A tyrosine, with a flat ring to pack against and a hydroxyl to share hydrogen bonds, sits on a strand in our site on the tyrosine-protein phosphatase non-receptor type 7-like protein of Physella acuta. Our binder is a nanobody. All structures and binding outcomes here are predictions, untested by experiment.

Target: MKMSAGDAIATEDETSKDRFSIFPDKKHNPVLQIDSEGDEDYINAVKVPSLNTQPEQFLTQLPMPTTVNDFWRLVTQYKVSLIVAFKSYENDKTLATYLPNQVNEPLQCGNLTVNEYSINIAPTWEEMKLIVQGQHSHKVTHLTYTKPDVEPKYLLPFVQRARALRTLGDAVVYTCSIATLCQPEKKCANFYLTLSLT

Starting nanobody: QVQLQESGGGLVQPGGSLRLSCAASGRLSSRHIDSWFRQAPGKEREFVAVANRARGVTFYADSVQGRFTVSRDDAKNTVYLQMNSLKPEDTAVYYCAIEDLVNDDIYIEYWGQGTQVTVSS

The predicted pose of the binder on its target:
């Protein structure tokens, strides 16, 4: 069932793996590999159709307390090297801590460990360098847009930084809160299209 | 502008030790982040170690923790990976990498050409 963004209702179920009553089309929904007892193969995400010469790109909801482990499983399964996010300014009980809070204090997500080894705070973004460790380990850059408003003078430098990081040829995840990018809820898809076209 | 050249690889018996060197063509500063990766035949490249000395951070992959140690000699512009208690599973091409933060905004990443380590009896 597909619902328009204008009909989306935030879930109140604390065990839900869907932030809103908007569900991915099964044809484009990545299936997570089950590696441990208790794992599930579902994440509310879509793989964006792309040319063979472009990195794989995924759009996914901002992680919830119930989906932080699934998020990092997506990242490791597809060897994602870049996560593009927008800082949330909402005080929302569904927000989850999915990044390490301090240097030398890893985030434990099931069998995965996420460690931060560097952070750089620029005028319109924060760039966090991470090592995700599990059965296999790889480097991930997490890039966050940090302005509360989306004006061209702030957004353009962020887009340019994201594009520069994408040229490494590895997979990219885009995650966003609807409140971060204004209405309607398709703003994350439009941001992806902007990065892809420019 | 930084060129990196690894050396010190070779054939070693299980339980042995090797020290890999990564010589940089330019001056290394305290803000440079040095790391080591390895790639076994037919496998994806995997993380081995990273050191951000400006922040006092060093991380090792779980598979090498306690056996490998990173160090650096700033006078020689050389990064080292000391590998002890080597196992056949450590057989791989080892790469060093340097991340430089240019103009406080942009990380630039430099990679060496790699050095082969083979652990076999």
């Amino acid at each position: 069932m597909k619902m328009s963004a204008g009909d989306a209702i935030a879930t109140e179920d604390e065990t839900s793996k869907d932030r809103f009553s908007i569900f991915p089309d099964k044809k484009h929904n990545p299936v997570l590999q089950i590696d441990s007892e208790g794992d599930e193969d579902y994440i509310n995400a879509v793989k964006v159709p792309s040319l063979n010469t472009q990195p794989e790109q995924f759009l996914t909801q901002l992680p919830m307390p119930t989906t932080v482990n699934d998020f990092w499983r997506l990242v490791t399964q597809y060897k994602v090297s870049l996560i593009v996010a927008f800082k949330s300014y909402e005080n929302d009980k569904t927000l989850a801590t999915y990044l390490p809070n301090q240097v030398n204090e890893p985030l434990q997500c099931g069998n995965l460990t996420v460690n931060e080894y560097s952070i750089n705070i620029a005028p319109t973004w924060e760039e966090m360098k991470l090592i995700v460790q599990g059965q296999h380990s790889h480097k991930v850059t997490h890039l966050t847009y940090t302005k509360p408003d989306v004006e061209p003078k702030y957004l353009l430098p962020f887009v340019q930084r994201a594009r520069a990081l994408r040229t490494l040829g590895d997979a990219v995840v885009y995650t966003c809160s609807i409140a971060t990018l204004c209405q309607p809820e398709k703003k994350c898809a439009n941001f992806y299209l902007t990065l892809s076209l420019t | 502008q930084v060129q990196l050249q690894e050396s010190g690889g070779g054939l070693v018996q299980p339980g042995g030790s090797l020290r890999l060197s990564c010589a940089a063509s330019g001056r290394l500063s305290s803000r440079h982040i040095d790391s080591w990766f390895r790639q076994a035949p037919g496998k994806e490249r995997e993380f081995v170690a990273v050191a951000n000395r400006a922040r006092g951070v060093t991380f090792y992959a779980d598979s090498v923790q306690g056996r490998f140690t990173v160090s650096r000699d700033d006078a020689k512009n050389t990064v080292y990976l000391q590998m002890n208690s080597l196992k056949p599973e450590d057989t791989a091409v080892y790469y060093c990498a340097i991340e430089d933060l240019v103009n406080d905004d942009i990380y630039i990443e430099y990679w060496g050409q790699g050095t082969q380590v083979t652990v076999s009896s």

Numbering runs sequentially along each chain, without an antibody scheme. That tyrosine is target Y117, and the nanobody initially surrounds it with I33 in CDR1, V50, N52, V57 and F59 in CDR2, and E99 in CDR3. This design is our first running best.

## Mutant 1

How would the nanobody substitutions V50N and D105S change the interaction?

Result: They are predicted to weaken it greatly. V50 lies against target Y117 and I131, and D105 against target W125, but the mutant finds no reliable pose. A polar amide may suit valine's greasy surroundings poorly.

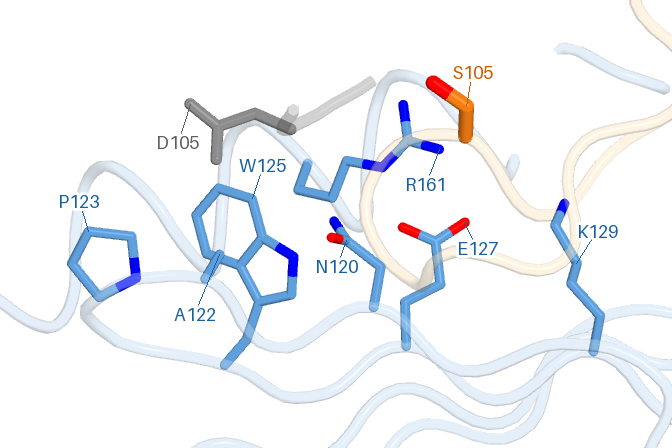
D105S overlaid on the earlier pose near target W125 and R161, with the old side chain gray, the new orange and the target blue. In every panel, a dashed line is a polar contact in that particular model; only those that persist from model to model count as bonds in the text.

## Mutant 2

True or false: I33L with I106L makes a weaker binder.

Result: True, far weaker in prediction. I33 rests on target Y117 and I106 on target R161; with leucines, no convincing complex forms. Only the branching changes, so shape probably matters at one position or both.

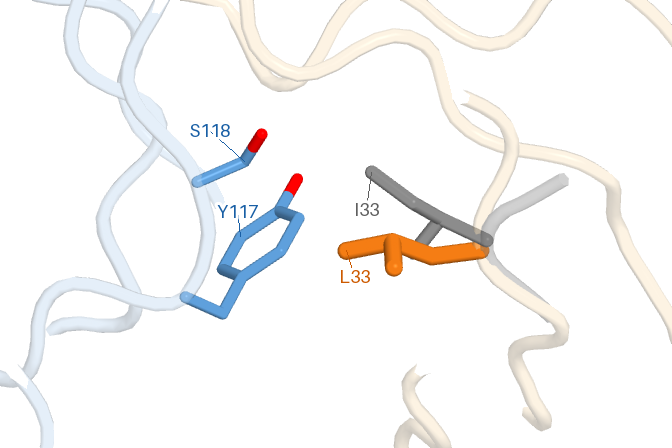
I33L overlaid on the earlier pose beside target Y117 and S118.

## Mutant 3

In which direction do I33V and G56F push binding?

Result: Nowhere much, by prediction, and neither is kept. Valine, branched like isoleucine, still meets target Y117, while position 56 makes no lasting contact either way. Gains and losses elsewhere may cancel.

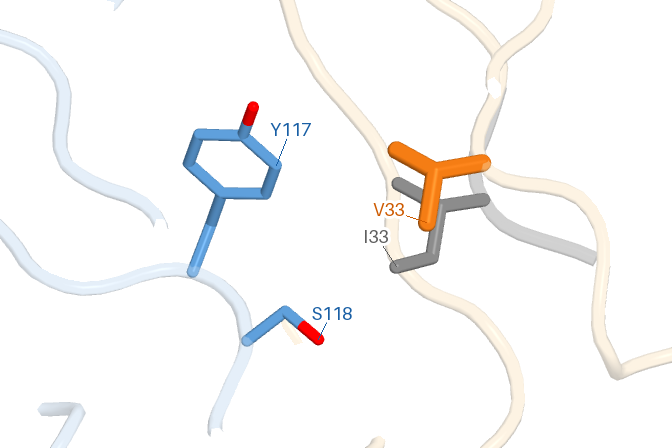
I33V beside target Y117 and S118.

## Mutant 4

What would T58L and F59I do to the interaction?

Result: They strengthen it in the model, giving a new running best. I59 retains phenylalanine's contacts with target N115 and Y117, so a ring seems unnecessary. L58 grazes target N104, where threonine has no steady partner. Either substitution could supply the gain.

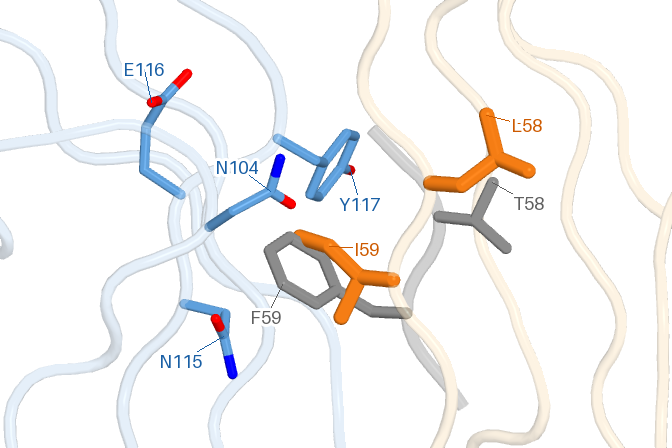
T58L and F59I near target N104, N115 and Y117.

## Mutant 5

True or false: L58I with I59G weakens binding.

Result: True, predicted binding falls steeply, and the pose becomes uncertain. L58 only brushes target N104, whereas glycine removes the side chain covering target N115 and Y117, the likelier loss.

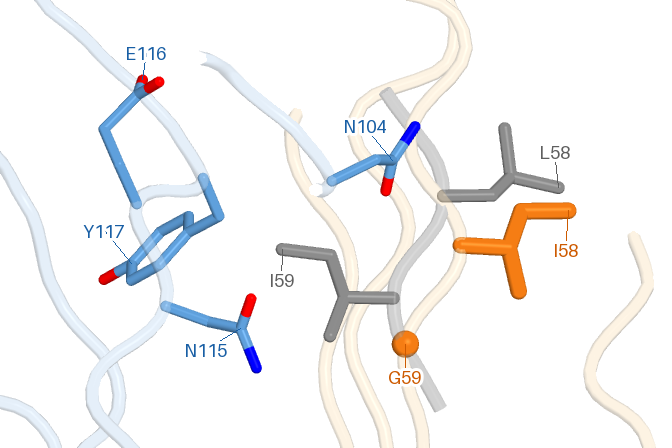
L58I and I59G near target N104, N115 and Y117.

## Mutant 6

Which way do L58I and D105S move binding?

Result: Upward in prediction, and both join the running best. Position 58 still brushes target N104. S105 extends aspartate's light touch on target R161 to Q160 and A164, and binder N103 gains a backbone hydrogen bond to that arginine. Since both substitutions are tolerated here, suspicion for the earlier losses falls on V50N and I59G.

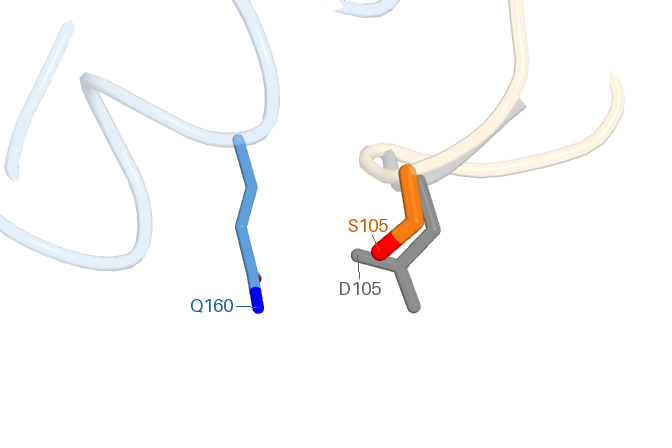
D105S beside target Q160.

## Mutant 7

How would V50P and N103Y affect the interaction?

Result: They are expected to weaken it sharply. V50 contacts target Y117 and N103 bonds to target R161, but the mutant cannot be placed confidently. Proline may distort the backbone, though the bulky tyrosine could also contribute.

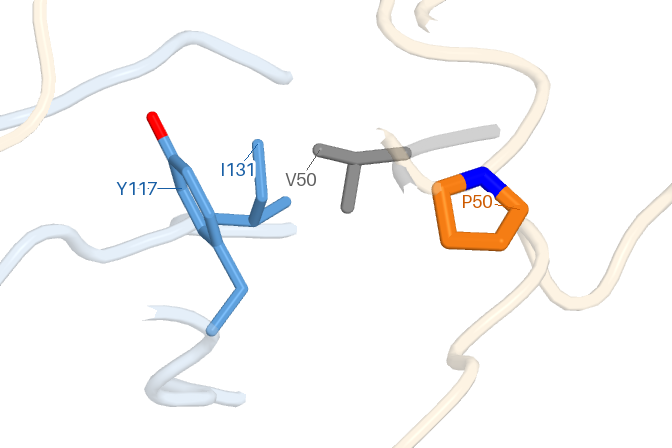
V50P overlaid on the earlier pose beside target Y117 and I131.

## Mutant 8

True or false: N52Q with I59Q loosens the nanobody's hold.

Result: True, the modelled hold is far weaker, with no dependable pose. N52 hydrogen-bonds to target S118 and the Y117 backbone, a spacing glutamine may overshoot. I59Q also makes the side chain facing target N115 and Y117 polar.

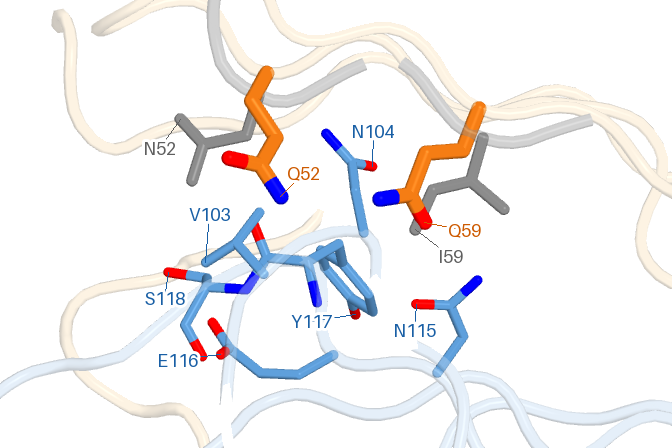
N52Q and I59Q overlaid on the earlier pose near target N115, Y117 and S118.

## Mutant 9

Where do R55Y and I59R send binding?

Result: Far downward in prediction, leaving the pose unresolved. Tyrosine cannot replace R55's salt bridge to target E116, and R59 brings charge where isoleucine meets target N115 and Y117. Either could be costly.

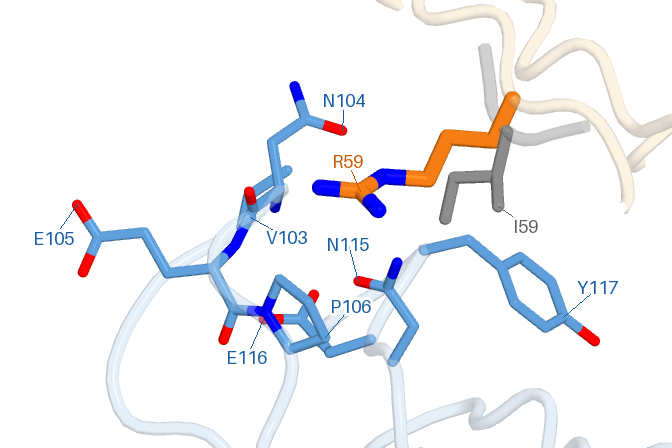
I59R overlaid on the earlier pose near target N115, E116 and Y117.

## Mutant 10

How would I33L and S105T alter the interaction?

Result: They weaken it greatly in the model, and no trustworthy pose emerges. I33 leans on target Y117, while S105 merely skims target Q160, R161 and A164. I33L now appears in two large losses, making it the suspect, though it is never tested alone.

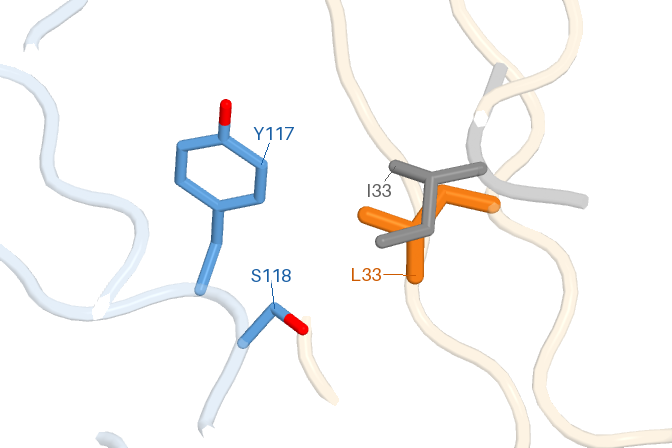
I33L beside target Y117 and S118.

## Mutant 11

True or false: I33Y with R55K gives a weaker binder.

Result: True, much weaker as computed. Y33 reaches target S118 as well as Y117, but the pose shifts and binder E99 loses its hold on target Y117. K55 keeps arginine's charge yet loses the salt bridge to target E116. Crowding and shorter reach are both plausible causes.

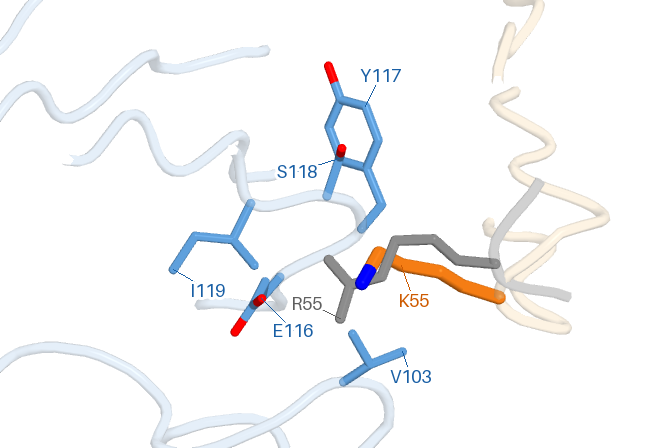
R55K near target V103, E116 and I119.

## Mutant 12

In which direction do V50A and D104F push binding?

Result: Steeply downward in prediction, without a credible pose. Alanine trims a side chain touching target Y117. Phenylalanine replaces an aspartate that contacts target W125 and makes a backbone hydrogen bond to target R161. A third loss involving position 50 suggests valine fits closely.

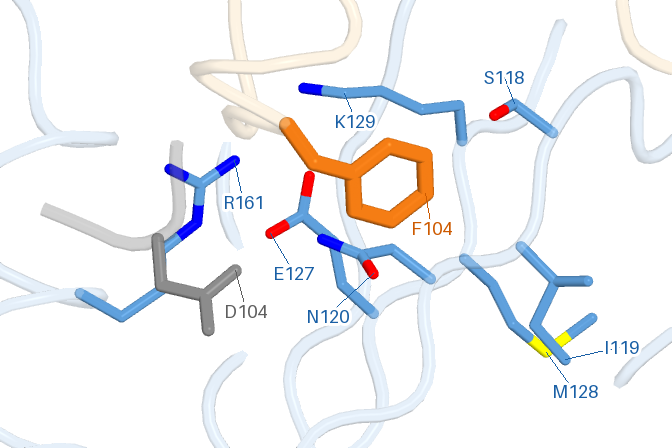
D104F overlaid on the earlier pose near target N120, E127 and R161.

## Mutant 13

What would L101M and Y107I do to the interaction?

Result: They are predicted to weaken it. Of leucine's faint contacts with target S118, K129 and R161, M101 retains only the first. I107 keeps tyrosine's packing against target K129 and L165 and adds R161. However, binder N103 and D104 lose contacts with target R161 and W125 respectively, suggesting CDR3 sits less well.

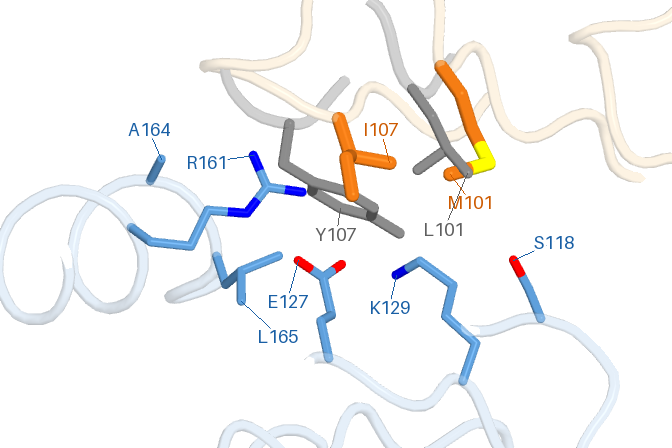
L101M and Y107I near target S118, K129, R161 and L165.

## Mutant 14

True or false: I33V with N52I reduces binding.

Result: True, drastically in the model, which settles on no firm pose. Valine has already preserved the contact with target Y117, so N52I is the likelier cause: its side chain cannot hydrogen-bond to target S118 or the Y117 backbone.

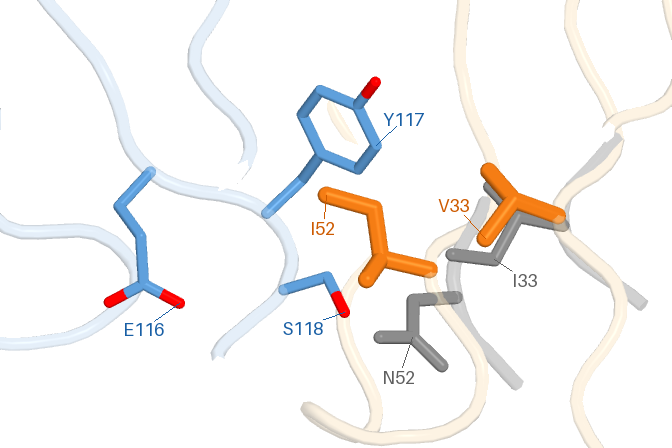
I33V and N52I overlaid on the earlier pose near target Y117 and S118.

## Mutant 15

Which way do S35T and Y107Q move binding?

Result: Downward, by prediction. In CDR1, T35 keeps serine's hydrogen bond to target K139 and adds packing. Q107 still touches target L165 but trades packing against target K129 for a hydrogen bond. Both mutants lacking Y107 fare worse, so its broad ring may matter.

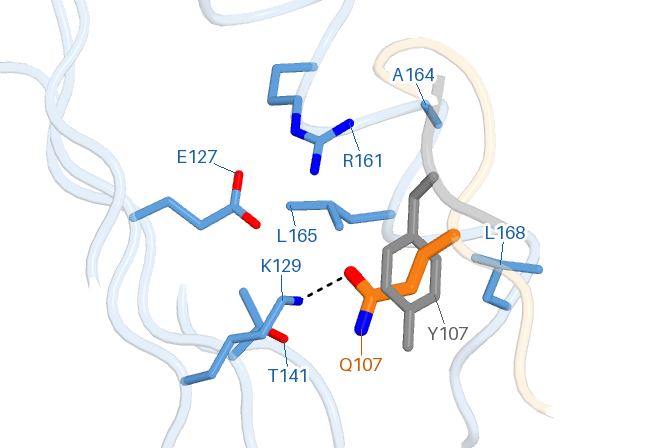
Y107Q near target E127, K129 and L165.

## Mutant 16

How would L101Y and I106A change the interaction?

Result: They are expected to weaken it. Y101 exchanges leucine's light contacts for a glancing one with target N120. Binder positions 106 and 103 both lose backbone hydrogen bonds to target R161, which may loosen CDR3 from that helix.

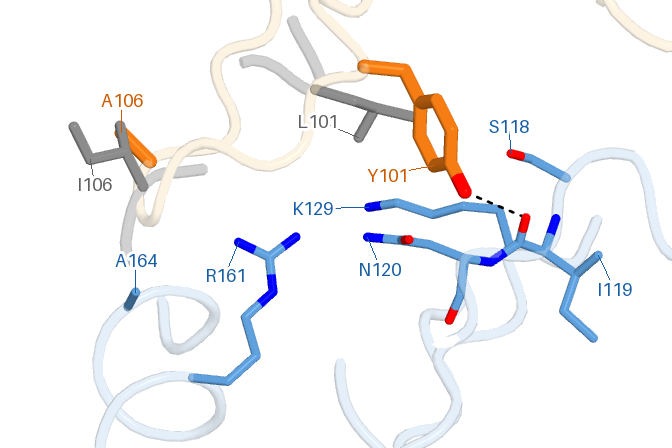
L101Y and I106A near target N120 and R161.

## Mutant 17

True or false: I33V with S105N makes a weaker binder.

Result: False; predicted binding hardly shifts, and the running best stands. V33 again preserves packing against target Y117, and N105, like serine, only skims target R161 and A164.

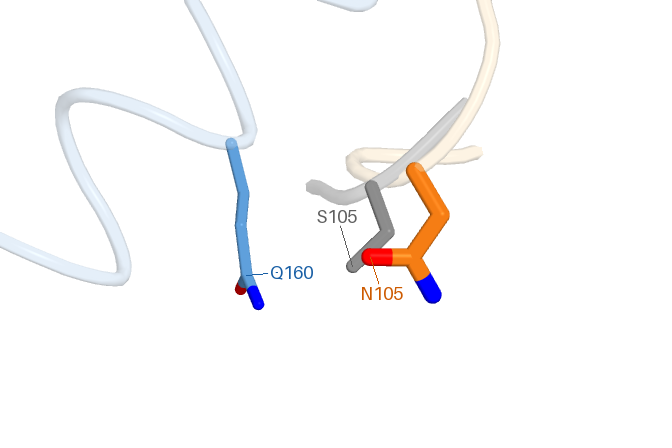
S105N beside target Q160.

## Mutant 18

In which direction do S35W and R53K push binding?

Result: Upward in prediction, and both are kept. Serine's hydrogen bond to target K139 gives way to a broad ring spanning target Y117, I131 and K139. Binder R31 and G56 gain hydrogen bonds to target I119 and N104, although binder E44 loses its salt bridge to target K79. Position 53 in CDR2 has no steady contact either way, so tryptophan is the likelier contributor, but the pair is never separated.

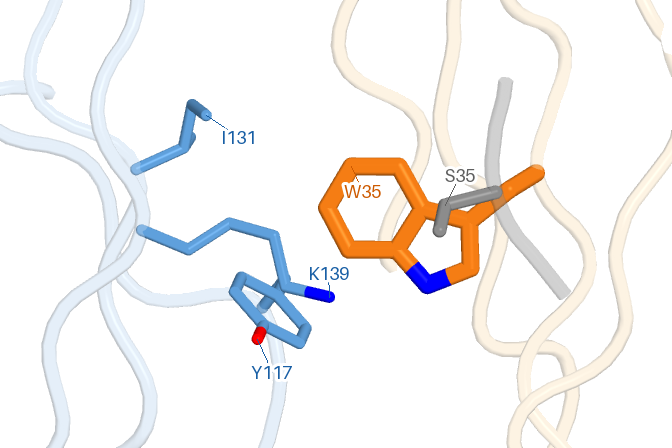
S35W beside target Y117, I131 and K139.

## What this target wants

The overall best carries S35W, R53K, T58I, F59I and D105S, and is predicted to bind far better than the start, with a confidently modelled interface.

Final nanobody: QVQLQESGGGLVQPGGSLRLSCAASGRLSSRHIDWWFRQAPGKEREFVAVANKARGVIIYADSVQGRFTVSRDDAKNTVYLQMNSLKPEDTAVYYCAIEDLVNDSIYIEYWGQGTQVTVSS

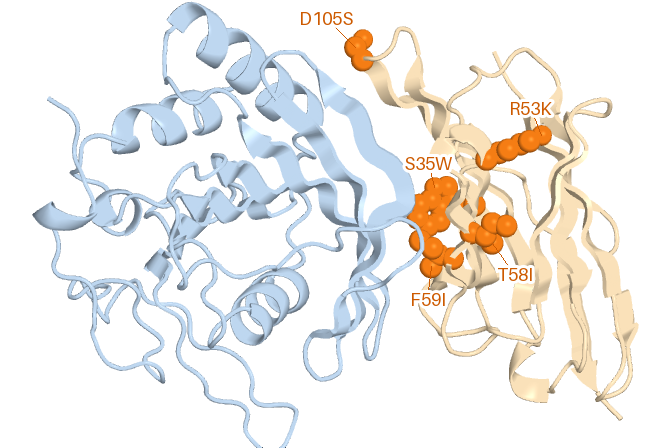
The final complex, with the target pale blue, the nanobody pale orange and side chains that differ from the start as orange spheres.

The predictions favor a fitted hydrophobic collar around target Y117: isoleucine or valine at binder position 33, valine at 50 and 57, isoleucine or phenylalanine at 59, and probably tryptophan at 35. Around it they favor polar partners, with binder N52 bonding to the target backbone and binder R55, E99 and E109 pairing with target E116, K129 and K139 respectively. In CDR3 they favor tyrosine at 107 across target K129 and L165, a small polar residue such as serine or asparagine at 105, and backbone hydrogen bonding to target R161.

They argue against leucine or tyrosine at 33, glycine or polar residues at 59, and the replacements tried for V50, N52, R55 and Y107. Because every mutant carries two substitutions, each preference remains an inference.